User: Which surface of this glutaredoxin domain-containing protein from Bacilli does the antibody Fv cover?

Target: MTQTNQEANIILWAKDGCHYCQEIKDFFQEKELAYQVIDVTQQDNFRDILFAKYGIRYVPVVEVAPAGSQTYQGITDLGLEHVINGLRQAEIGV

Starting Fv: VH: QVQLKESGPGLVAPSQSLSITCTVSGFDLSIARINWVRQPPGKGLEWLGMIAFRGRTDYNSALKSRLSISKDNSKSQVFLKMNSLHTDDTARYYCARVYRMGMAYWGQGTTLTVSS VL: DIQMTQSPASLSASVGETVTITCRASGNDSDLLAWYQQKQGKSPQLLVYYISKLADGVPSRFSGSGSGTQYSLKINSLQPEDFGSYYCQHVGEDPPTFGGGTKLEIK

The two are predicted to dock like this:
Amino acid sequence: MTQTNQEANIILWAKDGCHYCQEIKDFFQEKELAYQVIDVTQQDNFRDILFAKYGIRYVPVVEVAPAGSQTYQGITDLGLEHVINGLRQAEIGV
Amino acid sequence: QVQLKESGPGLVAPSQSLSITCTVSGFDLSIARINWVRQPPGKGLEWLGMIAFRGRTDYNSALKSRLSISKDNSKSQVFLKMNSLHTDDTARYYCARVYRMGMAYWGQGTTLTVSS
Amino acid sequence: DIQMTQSPASLSASVGETVTITCRASGNDSDLLAWYQQKQGKSPQLLVYYISKLADGVPSRFSGSGSGTQYSLKINSLQPEDFGSYYCQHVGEDPPTFGGGTKLEIK
Repeated sequence: MTQTNQEANIILWAKDGCHYCQEIKDFFQEKELAYQVIDVTQQDNFRDILFAKYGIRYVPVVEVAPAGSQTYQGITDLGLEHVINGLRQAEIGV
Repeated sequence: QVQLKESGPGLVAPSQSLSITCTVSGFDLSIARINWVRQPPGKGLEWLGMIAFRGRTDYNSALKSRLSISKDNSKSQVFLKMNSLHTDDTARYYCARVYRMGMAYWGQGTTLTVSS
Repeated sequence: DIQMTQSPASLSASVGETVTITCRASGNDSDLLAWYQQKQGKSPQLLVYYISKLADGVPSRFSGSGSGTQYSLKINSLQPEDFGSYYCQHVGEDPPTFGGGTKLEIK
């Protein structure tokens, strides 16, 4: 299947020194996926936003809006396998 | 079904090297994180190291100079090597797959005895 | 590296009692903690991840809690199958070290 993610939006919530975050960044770069980073390193108030939205305070969190959608879905289980599955559910070919 | 199985030499003389193979199935090793853990007889769990999907490794700082972890994704195998064995390295050795940031799947472990 | 101080090292309790095991992290690096149960002669089994989420198939009498550097595993209404060893593990960005373990024995 050809990739259909030209209009998809990906947001990575991340912090400095986070190896799990870096694994996801490396994966996105290898797959040439465009993404935006929300850096929580010295912004504990950003973790309050994650808690309000998802009931969690940890990073990384990946949010994806499929092509043609402005509704973001959160991938909150940690690990690259979960990110890949969530991207596939959003019809992003990875 | 996720499975991990360790295989190793069982008995090794001091000063020699250990090589243990973790053979996995039921998941894609190329995107998984695998940990190695040991447990000396009657003692607690000791984390040894890990290998991430891109092959990045990290090691227990006290053992780092003697450890090497590698993998072969095409064979679904992860390898633990440990040099300069001591009798204190006698333990049960486990490989485990991380899932949701916990070691959710463990092998049965393989016992290594270091004795002359 | 984060050090995990787990207490008590051993605990005797009767069936039906409630017990609590604690872990303290030496640093405030991550909100990620796991708990494992190991029955004698068996591999460890994941009980709790993300501090308080129960792994699949774990009875609701187990609960995890904590924040900052202090974490607890609580077992309500202890059952015969709950005897064994329990380990906490910091699973954050530093090496994911284990606590020293708690051996839970029948009184």

Advisor: It covers the region around Cys18, His19 and Tyr20, acidic helical residues including Glu23, Glu30 and Glu81, and hydrophobic surface at Tyr58, Leu78 and Leu80. All structures and outcomes here are computed predictions, untested by experiment. HC and LC mark the binder's heavy and light chains, each numbered sequentially; unprefixed residues are the target's.

User: Does HC Arg33Ile + HC Phe53Tyr gain or lose affinity against the start?

Advisor: Neither; predicted affinity is conserved. HC Ile33 still touches Tyr20 but gives up the Glu23 salt bridge, while HC Tyr53 adds a hydrogen bond to Glu30, perhaps compensating. The start remains the best design so far.

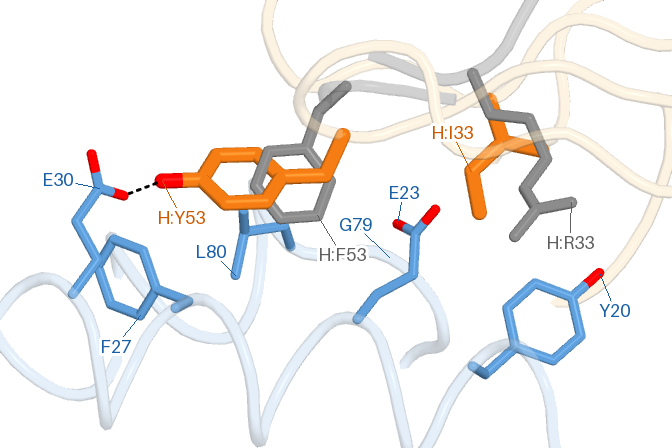
HC Arg33Ile + HC Phe53Tyr near Tyr20, Glu23 and Glu30, with old side chains gray, new ones orange and target residues blue. In every panel, a dashed line is a polar contact in that particular model; the text counts only contacts that most of the models share.

User: Would HC Ile31Asn + LC Glu93Val bind better or worse?

Advisor: Far worse; predicted binding drops. HC Ile31 lay against Leu80, Glu81 and Ile84, a largely hydrophobic patch that may suit asparagine poorly. The candidate cannot be placed reliably, so the cause is uncertain.

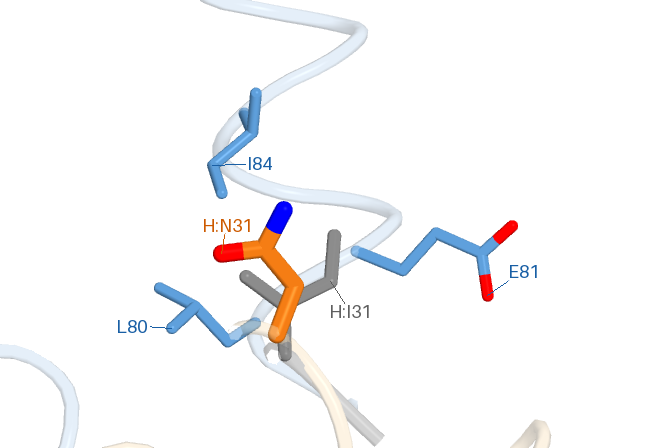
HC Ile31Asn beside Leu80, Glu81 and Ile84.

User: How does HC Ala52His + LC Glu93Ile compare?

Advisor: It probably underperforms the start by far, again without a dependable binding geometry. Both poor candidates replace LC Glu93, which hydrogen-bonded to the His19 backbone, with a branched hydrophobe, but neither isolates that change.

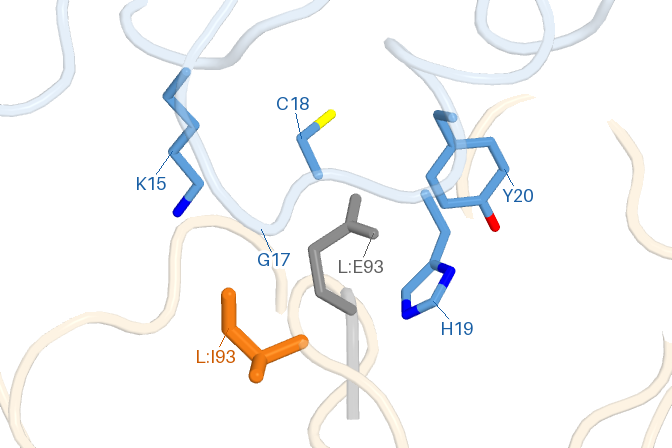
LC Glu93Ile near Cys18 and His19.

User: Does HC Tyr99Leu + LC Glu93Tyr gain or lose affinity?

Advisor: It gains substantially in predicted affinity, becoming the best design so far. HC Leu99 keeps the His82 contact. LC Tyr93 rests against Lys15 and Cys18 and hydrogen-bonds to the backbone of Val59 instead of His19. A ring with a polar tip plausibly suits these loops, although either substitution could contribute.

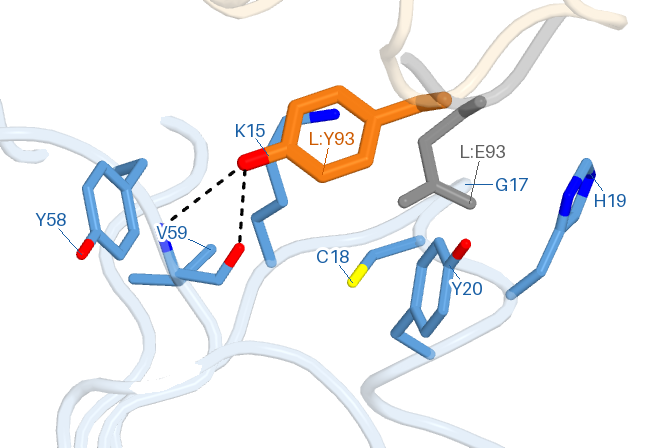
LC Glu93Tyr among Lys15, Cys18 and Val59.

User: If I order HC Arg33Val + HC Arg56Ser on that background, should I expect better or worse binding?

Advisor: Much worse, by prediction. HC Val33 cannot form the Glu23 salt bridge, and HC Ser56 trades His19 packing for hydrogen bonds to Glu23. Removing both positive charges beside an acidic helix may be the cost.

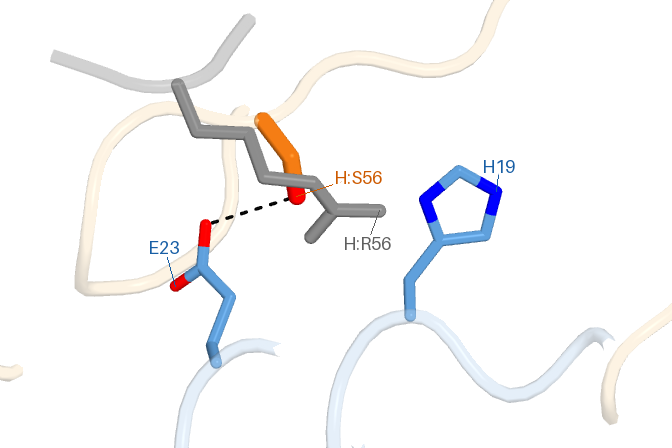
HC Arg56Ser near His19 and Glu23.

User: How does HC Val98Leu + HC Met101Gly fare?

Advisor: It probably outperforms the best design so far, and is carried forward. The longer HC Leu98 reaches Tyr20, while glycine relinquishes methionine's packing against Tyr20 and Leu78. The freed space may let the light chain settle closer: the LC Val91 and LC Gly92 backbones now hydrogen-bond to Tyr20 and His19, respectively.

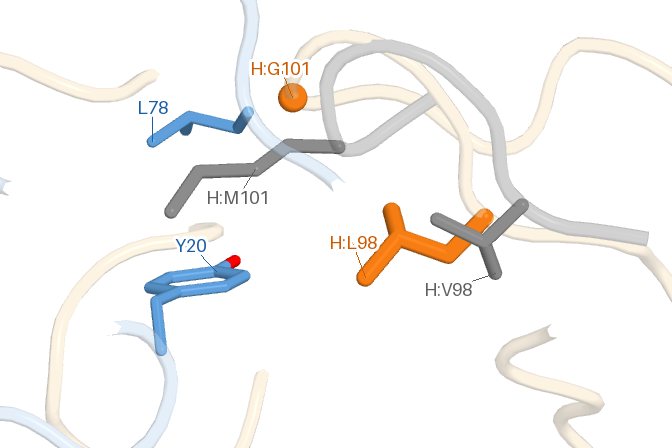
HC Val98Leu + HC Met101Gly beside Tyr20 and Leu78.

User: Does affinity rise or fall with HC Arg54Asp + LC Tyr93Leu?

Advisor: Predicted affinity falls sharply. HC Asp54 loses the Glu30 salt bridge and puts negative charge near Asp26. LC Leu93 keeps neither tyrosine's packing nor its Val59 hydrogen bond. Both changes plausibly hurt.

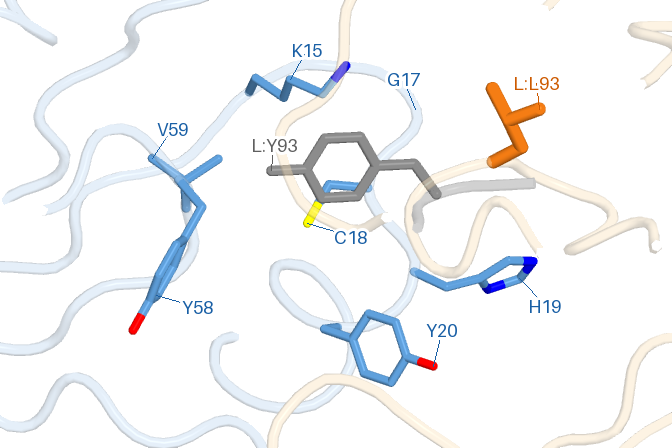
LC Tyr93Leu near Lys15, Cys18 and Val59.

User: Is binding better or worse with HC Leu99Tyr + LC Ser30Asp?

Advisor: Better; modelled binding improves, making this the best design so far. LC Asp30 forms a salt bridge with Arg47, where serine had no stable partner. The restored HC Tyr99 still meets His82. The new charge pair may help, but is not isolated.

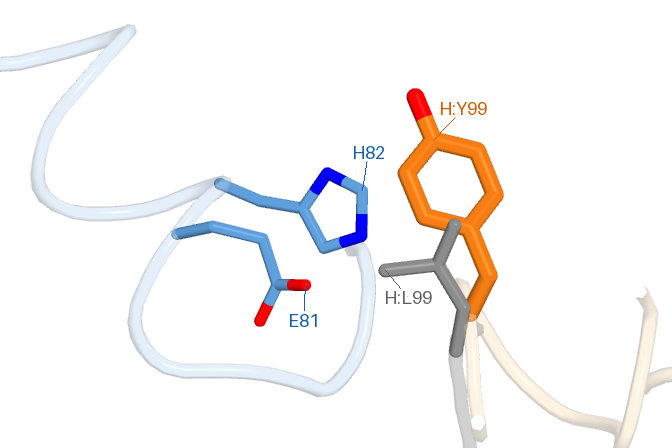
HC Leu99Tyr beside Glu81 and His82.

User: Evaluate HC Ala52Lys + HC Arg54Lys against that design.

Advisor: The candidate probably matches it, and is not kept. HC Lys52 only grazes His19 and Glu23, while HC Lys54 preserves the Glu30 salt bridge, suggesting either positive side chain serves.

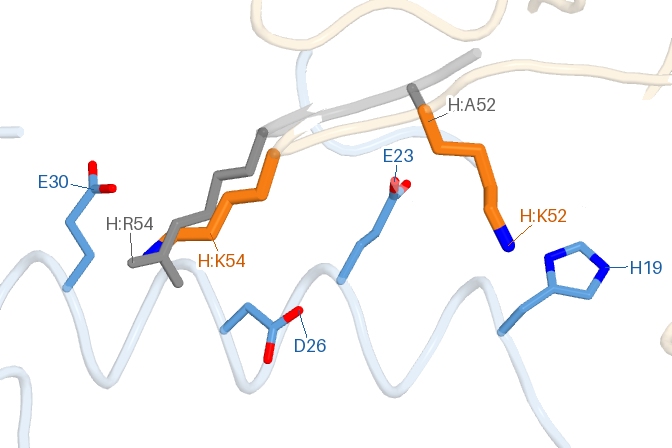
HC Ala52Lys + HC Arg54Lys near His19, Glu23 and Glu30.

User: Does LC Asp30Trp + LC Leu32Phe gain or lose affinity?

Advisor: It loses predicted affinity. Tryptophan sacrifices the Arg47 salt bridge without finding a lasting contact. Phenylalanine meets Tyr58 and Leu78 as leucine did, so the added bulk seems to offer little.

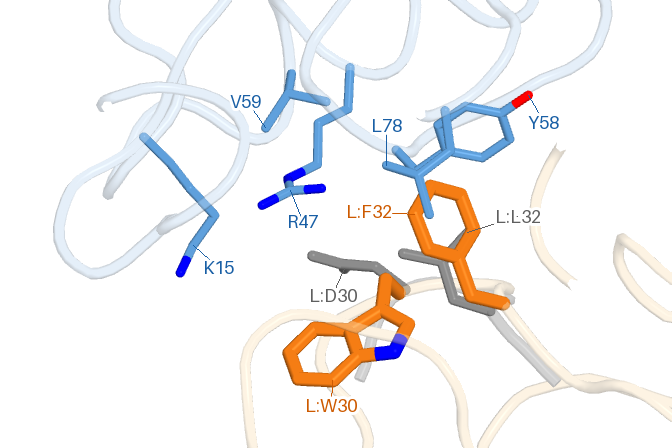
LC Asp30Trp + LC Leu32Phe near Arg47, Tyr58 and Leu78.

User: Would HC Ala32Ser + HC Phe53Tyr bind better or worse?

Advisor: Neither; expected binding is about the same, so neither substitution stays. Serine, like alanine, only brushes Glu81. Tyrosine keeps the Phe27 and Leu80 packing and hydrogen-bonds to Glu30, without evident benefit.

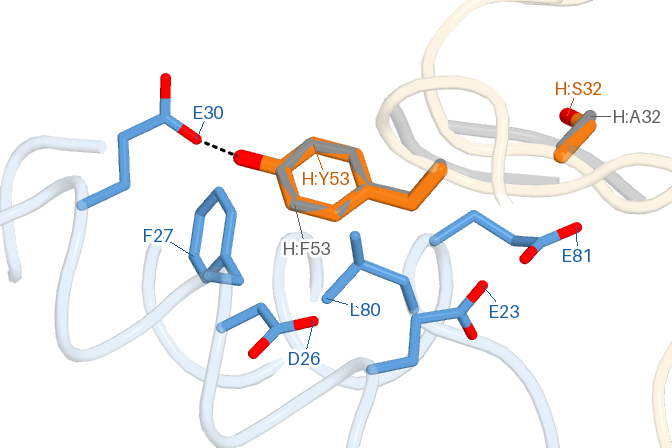
HC Ala32Ser + HC Phe53Tyr near Phe27, Glu30 and Glu81.

User: What is the effect of HC Ala52Leu + LC Pro96Ser?

Advisor: It probably matches the best design so far, which stands. HC Leu52 adds packing against His19, Tyr20 and Glu23, but HC Arg33 loses its bonds to His19 and Glu23, possibly an even trade. LC position 96 has no consistent target contact either way.

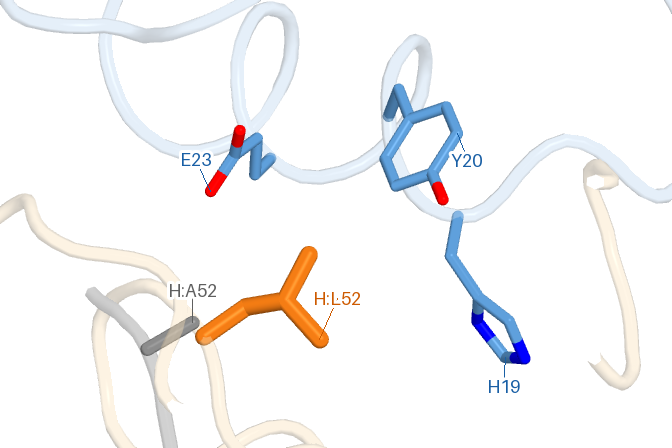
HC Ala52Leu beside His19, Tyr20 and Glu23.

User: Does HC Arg33Ile + HC Phe53Tyr gain or lose affinity on the current background?

Advisor: Neither; computed affinity is conserved, and the pair is left out. Arginine's bonds to His19 and Glu23 disappear, perhaps offset by tyrosine bonding to Glu30 and HC Met50 meeting His19.

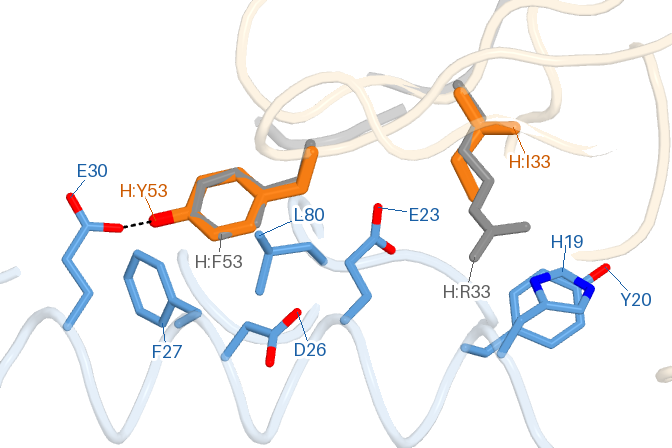
HC Arg33Ile + HC Phe53Tyr near His19, Glu23 and Glu30.

User: Would HC Arg97Tyr + LC Asp30Gln be a better or worse binder to order?

Advisor: Neither; predicted binding is similar, so the design is unchanged. Both salt bridges give way to packing and hydrogen bonds, which may compensate: HC Tyr97 bonds to Glu81, and LC Gln30 leaves Arg47 for the Val59 backbone.

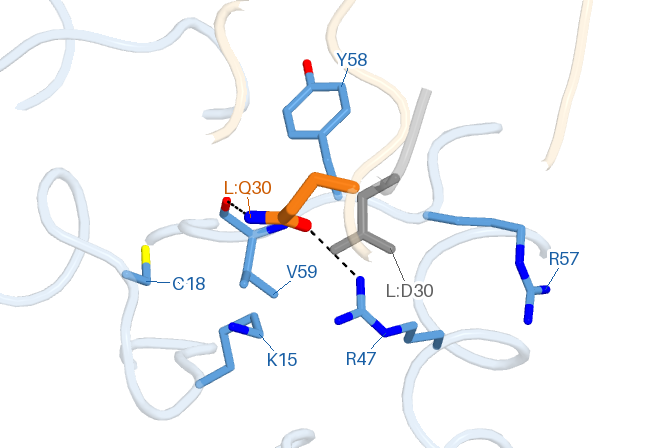
LC Asp30Gln near Arg47, Tyr58 and Val59.

User: How does HC Phe53Tyr + LC Pro95Ser compare?

Advisor: It probably equals the best design so far without replacing it. LC position 95 engages nothing steadily, before or after. Tyrosine again bonds to Glu30, perhaps only repaying the cost of displacing water.

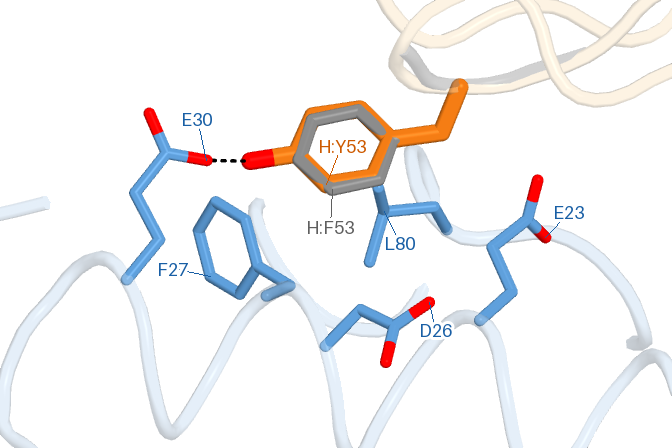
HC Phe53Tyr beside Phe27, Glu30 and Leu80.

User: Is affinity gained or lost with HC Arg33Gln + LC Tyr93Phe?

Advisor: Lost, according to the predictions. HC Gln33 drops the His19 and Glu23 bonds. LC Phe93 lacks the hydroxyl that bonded to Val59 and also loses the ring's packing. The hydroxyl may anchor the ring, though the two substitutions' effects cannot be separated.

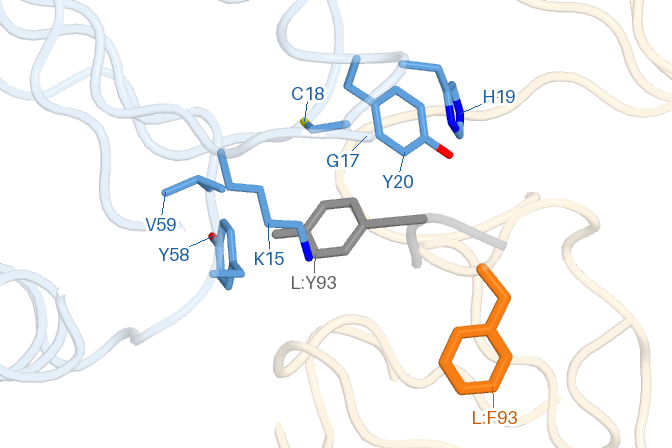
LC Tyr93Phe near Cys18, His19 and Val59.

User: Does HC Phe53Tyr + LC Asp30Asn bind better or worse?

Advisor: Neither; modelled binding is about level, and the candidate is set aside. Tyrosine adds its Glu30 hydrogen bond, while asparagine loses the Arg47 salt bridge, which therefore seems dispensable here.

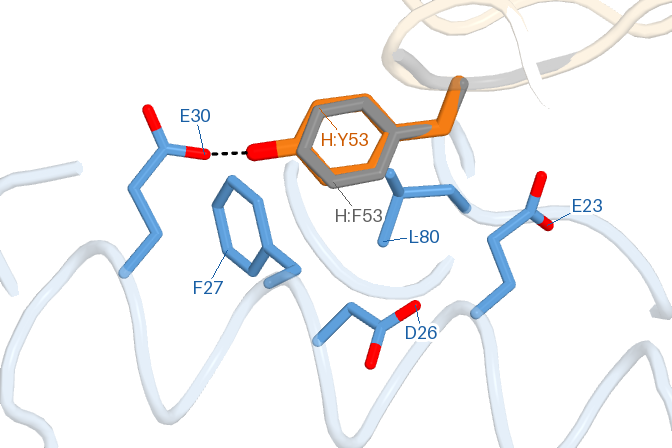
HC Phe53Tyr near Glu23, Phe27 and Glu30.

User: Which design is best overall, and what does this target want?

Advisor: The best carries HC Val98Leu + HC Met101Gly + LC Ser30Asp + LC Glu93Tyr. It is predicted to bind far better than the start, with a confidently modelled interface.

Final Fv: VH: QVQLKESGPGLVAPSQSLSITCTVSGFDLSIARINWVRQPPGKGLEWLGMIAFRGRTDYNSALKSRLSISKDNSKSQVFLKMNSLHTDDTARYYCARLYRGGMAYWGQGTTLTVSS VL: DIQMTQSPASLSASVGETVTITCRASGNDDDLLAWYQQKQGKSPQLLVYYISKLADGVPSRFSGSGSGTQYSLKINSLQPEDFGSYYCQHVGYDPPTFGGGTKLEIK

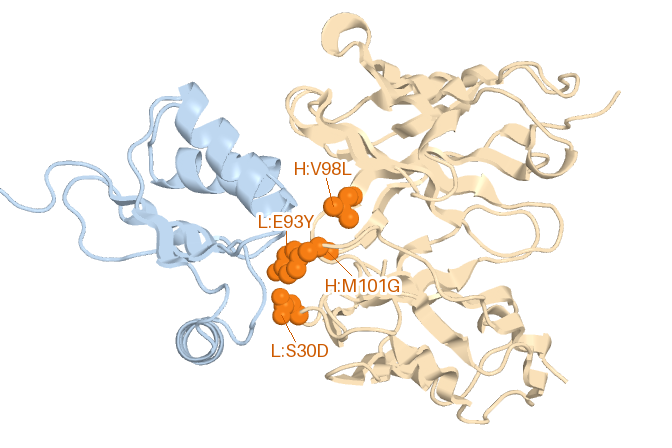
The final complex, with the target pale blue, the binder pale orange and side chains that differ from the start as orange spheres.

The predictions favor tyrosine at LC 93, packing around Cys18 and bonding to the Val59 backbone, and HC Leu98 paired with HC Gly101 near Tyr20. They favor keeping hydrophobic HC Ile31 and either phenylalanine or tyrosine at HC 53 against Leu80, with positive charge at HC 54 facing Glu30. LC 30 accommodates aspartate, asparagine or glutamine.

Because substitutions come in pairs, the warnings are inferences: avoid side chains without a polar tip at LC 93, negative charge at HC 54, removing HC Arg33 and HC Arg56 together, and combining bulky aromatics at LC 30 and LC 32.